User: A methionine sits on a helix of ribosomal RNA large subunit methyltransferase H, from green plants. That protein is the target, and a nanobody is modelled against the patch around this residue.

The target sequence is: MANEWLQKARRYARVSEIRIKPNPKSSSTPSVQQEEEAKKVLKLIGEEDIAIVLDERGKDITSQGMAQLIAEAGDMGSPLTFCIGGPYGHTQEVRERANKVVRLSSLVLNHEVARVVLFEQLYRAWTILKGHPYHH

The starting nanobody is: EVQLVESGGGLVQPGGSLRLSCVGSGRGFKSRDTGWYRQAPGQEPEFLARILVFGETSYADSVKGRFTISRDLAKSTVYLQMDYLKPEDTAVYYCNAKRAGQPPEAWGQGTQVTVSS

Structure prediction before any mutation:
């Protein structure tokens, strides 16, 4: 399901996805898993990247707001990187790297559901920017 | 590795205007928030204005309505337009760069603004 929206977004822009593999030791505590995930995420965010961290502690965003973020990143000529947390969420260190911390929904979303929402909203944002029908 | 250089300070009469420039260089400057601060002798540094990566601005109450922060991304420059200057605006003005939620990573050397009749 999410890949369909990713393919639609790729009509407009180069979109890459990097999935962080889970810790192979399933007995790890939540804090250890968060720290390992944080190390990997932080290594992937380039020095010039504009990082948007998706987290329940973030500010709400509208579809128009998402379109604005994409347009502004384009004007800066900087890569735009969205970070979705694993089952236990992001660490404070990841949130502190963020240029903006955003909440996709007031509902708590599973990270796989958040992934679907993000890709659909990226596609929608591009249709807004280009004036293409998708509604509206 | 972000480096900042301020310019545009000088002597101006009360009621006058100045525009300060903060020229940024180095990797990642465009992905940083830029702020203006000032410090008069014997005083604590005072926050004045900030422009975020996505263009949102904020101002200290003491300068709201008189100072305007803006930027030119092509020139890697952040400006502070200062209008209706008063003698109490006399200070060394600094710009800095930071990520959200973090302390400043870099500061400029400062530019003197003197408001005197």
């Amino acid at each position: 399901m999410a890949n369909e929206w990713l393919q639609k977004a790729r009509r407009y822009a180069r979109v890459s996805e990097i999935r962080i593999k889970p810790n192979p030791k399933s007995s790890s505590t939540p804090s250890v898993q968060q720290e390992e995930e944080a190390k990997k995420v932080l290594k992937l965010i380039g020095e010039e990247d504009i990082a948007i961290v998706l987290d329940e502690r973030g500010k709400d965003i509208t579809s128009q707001g998402m379109a604005q973020l994409i347009a502004e990143a384009g004007d800066m000529g900087s890569p735009l990187t969205f970070c979705i947390g694993g089952p236990y969420g992001h660490t404070q260190e990841v949130r502190e790297r963020a240029n903006k911390v955003v909440r996709l929904s007031s509902l708590v979303l599973n990270h796989e559901v958040a992934r679907v929402v993000l890709f659909e909203q990226l596609y929608r944002a591009w249709t807004i920017l280009k004036g293409h029908p998708y509604h509206h | 590795e972000v480096q900042l250089v301020e310019s545009g300070g000088g002597l101006v009469q009360p009621g006058g205007s100045l525009r300060l420039s903060c020229v940024g260089s180095g990797r990642g400057f465009k992905s940083r928030d830029t702020g203006w601060y000032r410090q008069a002798p014997g005083q604590e540094p005072e926050f004045l204005a900030r422009i975020l990566v996505f263009g949102e601005t904020s101002y200290a109450d003491s300068v709201k309505g008189r100072f305007t922060i803006s930027r030119d991304l092509a020139k890697s420059t952040v400006y502070l337009q200062m209008d209706y200057l008063k003698p109490e605006d006399t200070a060394v003005y600094y710009c800095n760069a930071k990520r959200a939620g973090q302390p400043p990573e870099a500061w400029g050397q400062g530019t003197q603004v003197t408001v005197s009749s």

How do they meet?

Advisor: With each chain numbered sequentially, not by an antibody scheme, the nanobody's V53 and F54 in CDR2 rest against that methionine, M76. F54 also reaches the target's I50, I52, L69, E72 and K100. Nearby, the nanobody's R27 forms a salt bridge with the target's E48, while its R32 and R99 pair with E47. All structures and outcomes here come from computer prediction, with nothing measured in a lab. Each round is compared with the reference, the best design up to that point.

User: What does Q102L do?

Advisor: Q102L is predicted to leave binding about the same. Neither glutamine nor leucine at this CDR3 position holds a steady contact with the target, so the starting design remains the reference.

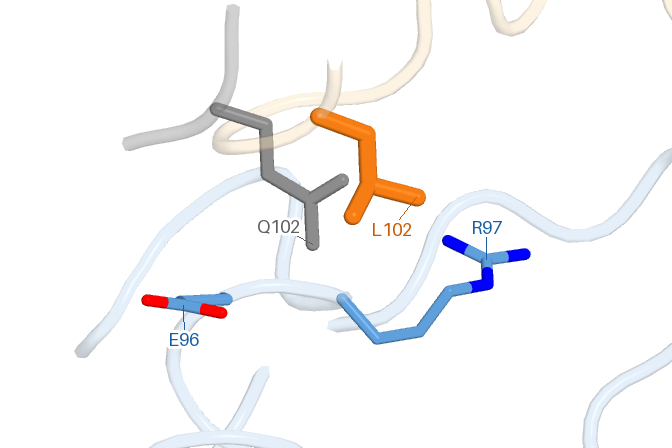
Q102L is shown near target E96 and R97, with the old side chain gray, the new one orange and target residues blue. Only one of the repeated predictions is pictured each time, with dashes for its possible hydrogen bonds; the text follows the consensus of the predictions, so the two can differ.

User: And R99D, also in CDR3?

Advisor: R99D is expected to hurt. The arginine pairs with the target's E47 and lies against its R97, despite their like charges. With aspartate, no reliable pose emerges, plausibly because an attraction to E47 becomes a repulsion.

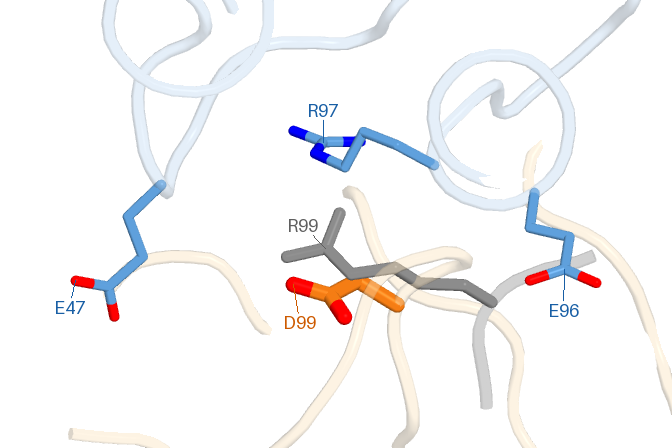
R99D is shown with target E47, E96 and R97.

User: What about K30R+Q102R?

Advisor: This variant is expected to be a much stronger binder, and it becomes the reference. In CDR1, K30 only grazes the target's M76, whereas R30 settles against it. In CDR3, R102 forms a salt bridge with the target's E47, where glutamine had no steady partner. Both contacts could contribute, but the substitutions arrive together, so neither can take the credit alone.

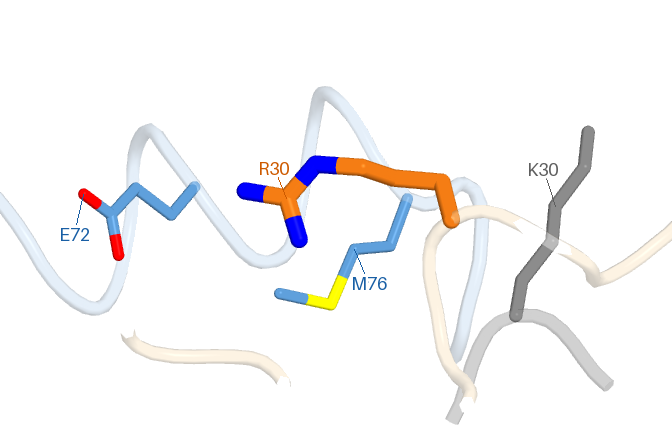
K30R is shown with target E72 and M76.

User: With those carried forward, how does R32M+E56L fare?

Advisor: It is predicted to bind far worse. In the reference, R32 in CDR1 pairs with the target's E48, and E56 in CDR2 with the target's K59. Both replacements are uncharged and cannot form salt bridges, and the model finds no convincing pose. Either loss could be responsible.

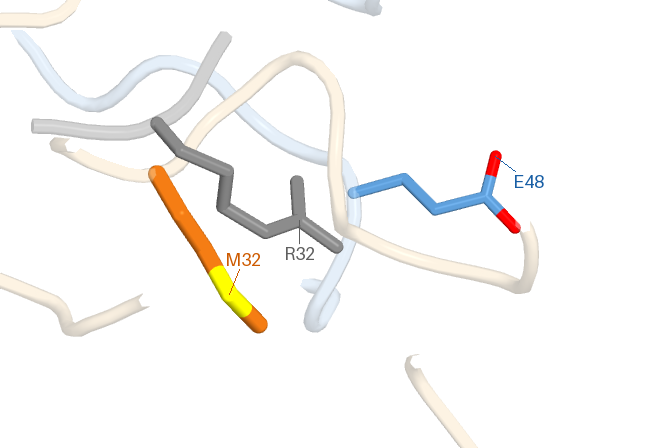
R32M is shown with target E48.

User: What happens with R32N+A100E?

Advisor: R32N+A100E is expected to hurt badly. Asparagine lacks the charge that R32 offers to the target's E48, and a longer, acidic side chain replaces A100, which sits against the target's N99. The placement becomes uncertain, and the two effects cannot be separated.

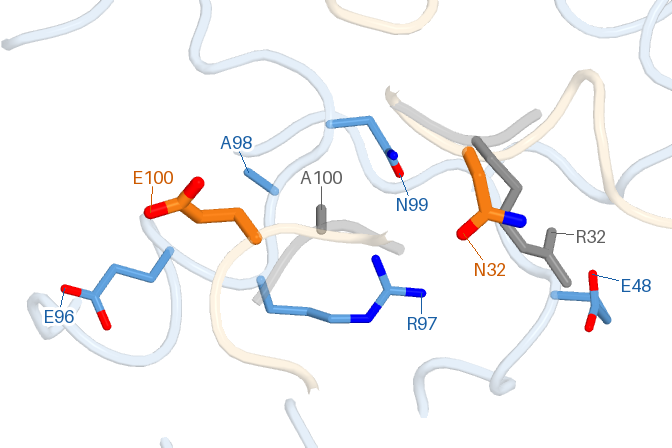
A100E and R32N are shown with target E48, E96, R97, A98 and N99, the variant laid onto the earlier design's pose.

User: And R32W by itself?

Advisor: R32W is expected to give a weaker binder. Tryptophan only brushes the target's E48, so the salt bridge goes, and the nanobody's R30 also loses its contact with M76. This suggests that R32 helps seat the surrounding loop, a job that bulk alone does not fully cover.

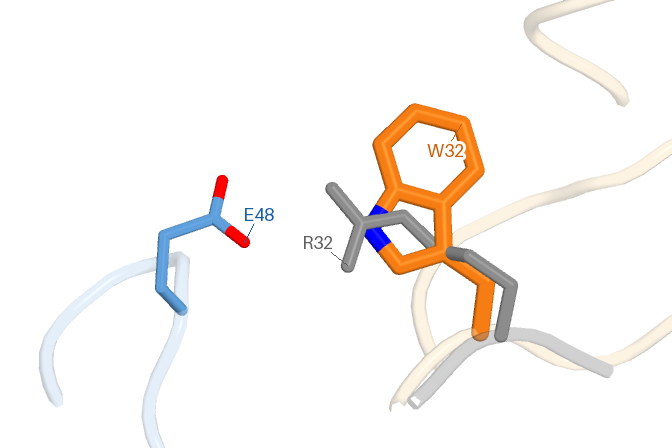
R32W is shown with target E48.

User: What comes of A100N+R102H?

Advisor: The pair is predicted to bind much worse. Asparagine puts a larger, polar group where A100 meets the target's N99. Histidine is shorter than arginine and mostly neutral, making it an unlikely substitute in R102's salt bridge with E47. With no dependable pose, it is unclear which matters more.

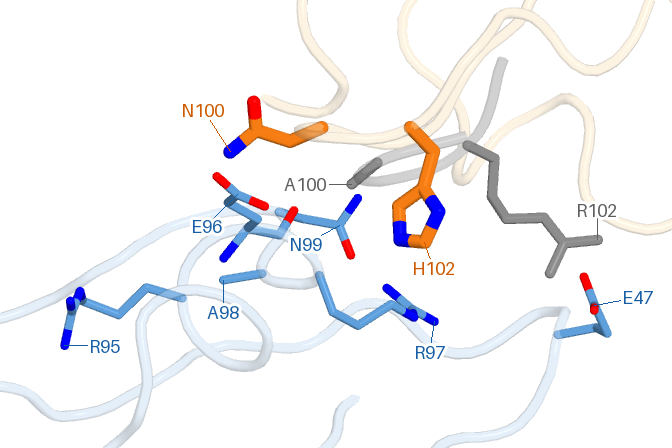
A100N and R102H are shown with target E47, R95, E96, R97, A98 and N99.

User: How about R32D+G101F?

Advisor: A far weaker binder is expected from R32D+G101F. Aspartate brings a negative charge to a position that faces the target's E48. Phenylalanine adds a ring at G101 in CDR3, whose backbone hydrogen-bonds to that of the target's E96. Repulsion or crowding could each explain why the model cannot place this variant with confidence.

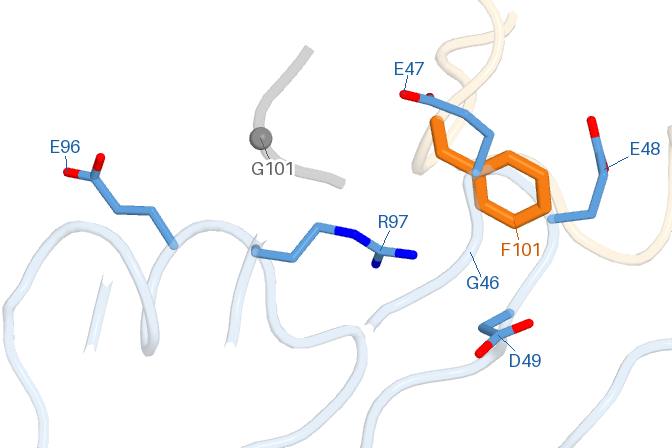
G101F is shown with target G46, E47, E48, D49, E96 and R97, the variant laid onto the earlier design's pose.

User: What does G28R do in CDR1?

Advisor: G28R is expected to help, and it joins K30R and Q102R in the new reference. Glycine has no steady contact here, while arginine lies along the target's E48 and forms a salt bridge with it. The nanobody's R30 also gains a salt bridge with E72. A long, positive side chain seems well suited to reaching this acidic loop.

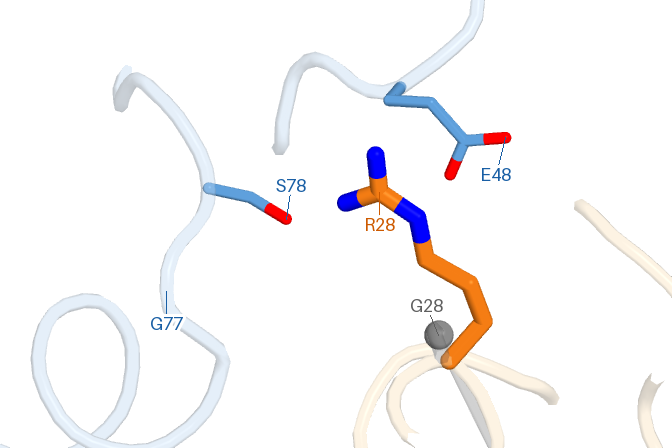
G28R is shown with target E48, G77 and S78.

User: From there, what about R28T+R99F?

Advisor: That variant is predicted to bind far worse. T28 touches the target's E47 and E48, but without the arginine's salt bridge. F99 leans on the target's R97, giving up the bridges that R99 makes to E47 and E48 in the reference. The pose shifts, and the nanobody's R30 and R32 lose their bridges to E72 and E48. New hydrogen bonds from R30 and S31 apparently do not make up for the lost charge pairing.

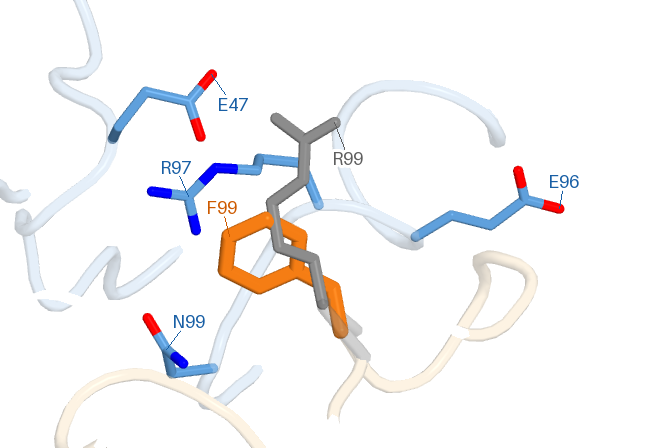
R99F is shown with target E47, E96, R97 and N99, the old binder laid onto the new pose.

User: And G101D?

Advisor: G101D is expected to hurt severely. Glycine's backbone bonds to that of the target's E96, and with aspartate there is no trustworthy pose. The loop may need glycine's small size or flexibility, and an acid close to E96 could add repulsion.

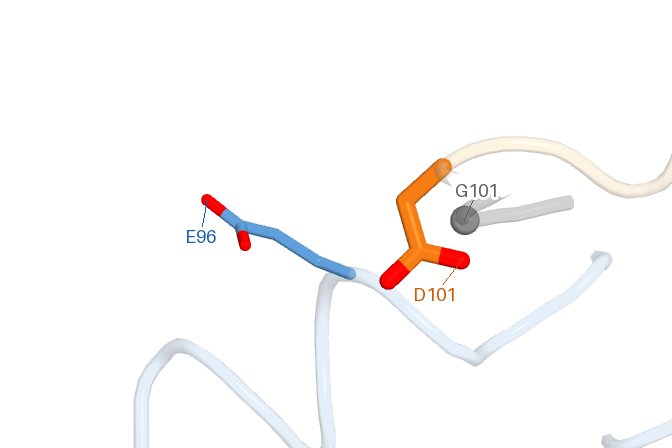
G101D is shown with target E96.

User: What is the effect of A100G+G101Y?

Advisor: Together they are expected to make a much weaker binder. Y101 keeps the backbone bond to the target's E96 and rests against E96 and V101. G100, lacking alanine's methyl group, only skims the target from E96 to N99. The pose moves, and although the nanobody's R27 picks up a salt bridge with E48, R28 loses its own, and R30 loses the one with E72. Keeping the backbone bond is evidently not enough, though neither substitution can be singled out.

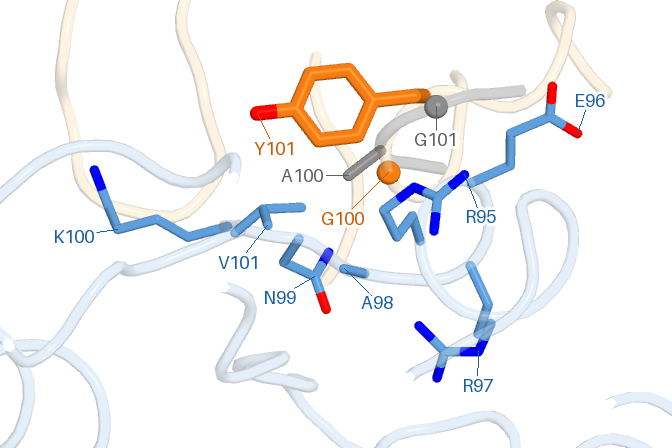
G101Y and A100G are shown with target R95, E96, R97, A98, N99, K100 and V101, the old binder laid onto the new pose.

User: How does T34V compare?

Advisor: Predicted binding is essentially unchanged with T34V. The two side chains are similar in shape, and neither makes a lasting target contact from this CDR1 position. The reference keeps threonine.

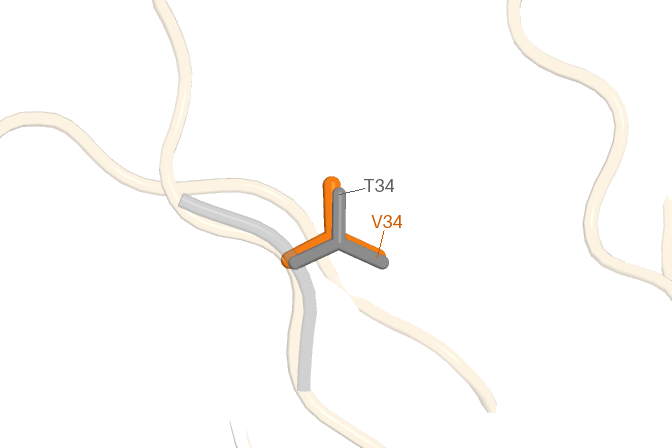
T34V is shown, with no target residue close enough to draw.

User: What about R32A?

Advisor: With R32A, the nanobody is predicted to bind far worse. Alanine has no steady target contact, so the bridge to E48 disappears. The nanobody's R30 also loses the target's E72 and M76, and its V53 loses N99. As with tryptophan, the losses spread beyond the substituted position, which supports the idea that R32 anchors this region.

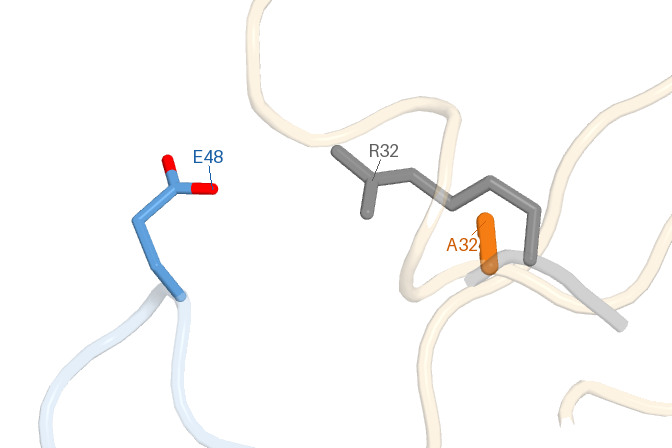
R32A is shown with target E48.

User: And its neighbour, with S31F?

Advisor: S31F is expected to hurt a great deal. Serine and phenylalanine both touch the target's M76, but with the ring present, the nanobody's V53 and F54 lose that methionine, and V53 also loses the target's N99. The larger side chain probably wedges CDR2 away from its hydrophobic patch.

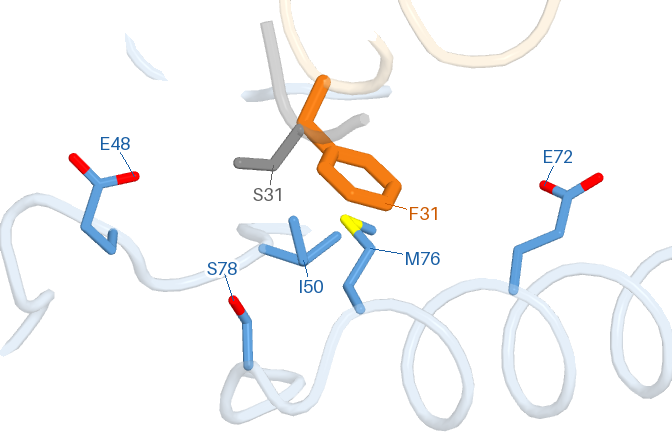
S31F is shown with target E48, I50, E72, M76 and S78.

User: What does A100S do?

Advisor: A100S is expected to yield a far weaker binder. Where alanine rests on the target's N99, serine hydrogen-bonds to the backbone of E96, R97 and A98, while the nanobody's R30 loses its bridge to E72. These contacts do not readily explain so large a drop.

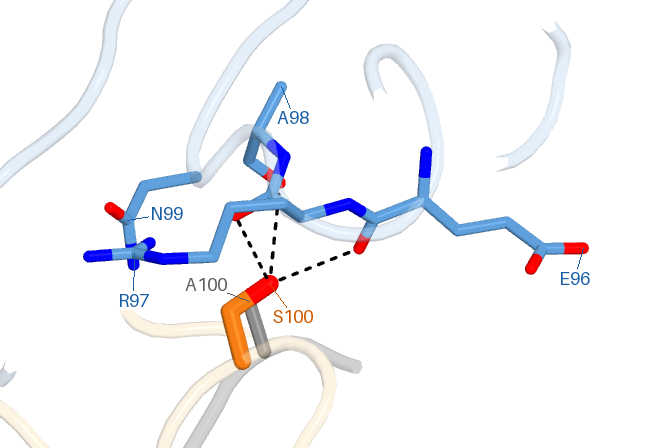
A100S is shown with target E96, R97, A98 and N99.

User: And R99K?

Advisor: R99K is predicted to bind about as well as the reference, which stays in place. Lysine keeps the salt bridges to the target's E47 and E48. Set beside the aspartate result, this suggests that positive charge matters here more than arginine's particular shape.

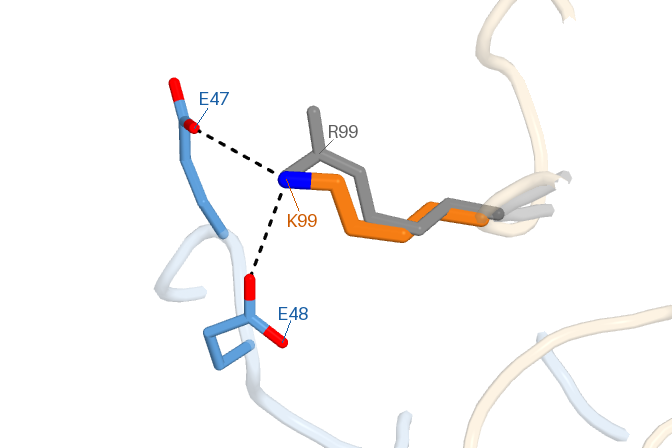
R99K is shown with target E47 and E48.

User: Which design comes out best overall?

Advisor: The one carrying G28R+K30R+Q102R. It is predicted to bind far better than the starting nanobody, though its modelled interface is only moderately confident.

Its sequence is: EVQLVESGGGLVQPGGSLRLSCVGSGRRFRSRDTGWYRQAPGQEPEFLARILVFGETSYADSVKGRFTISRDLAKSTVYLQMDYLKPEDTAVYYCNAKRAGRPPEAWGQGTQVTVSS

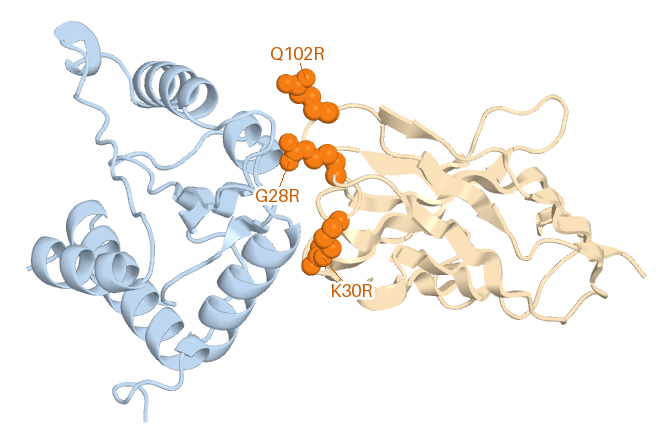
The whole final complex is shown with the target pale blue, the binder pale orange and the side chains that differ from the start as orange spheres.

User: So what does this target want from a binder?

Advisor: The predictions favor long, positive side chains facing its glutamates. The nanobody's R28, R32 and R99 pair with the target's E48, R99 and R102 with E47, and R30 and framework R71 with E72. Every variant that replaces R32 is predicted to bind worse, whereas position 99 accepts lysine. The nanobody's E56 supplies the opposite charge for the target's K59.

The hydrophobic patch around the target's M76, I50, I52 and L69 is covered by the nanobody's F54, with V53, R30 and S31 also on the methionine. V53 and F54 are never varied, so their importance is inferred from contacts alone. The predictions also favor small residues at the close approaches: serine at nanobody position 31, alanine at 100 against the target's N99, and glycine at 101 against its E96 backbone.

They argue against stripping or reversing the positive charges that face E47 and E48, adding bulk at nanobody position 31, a polar side chain at 100, or an acid at 101.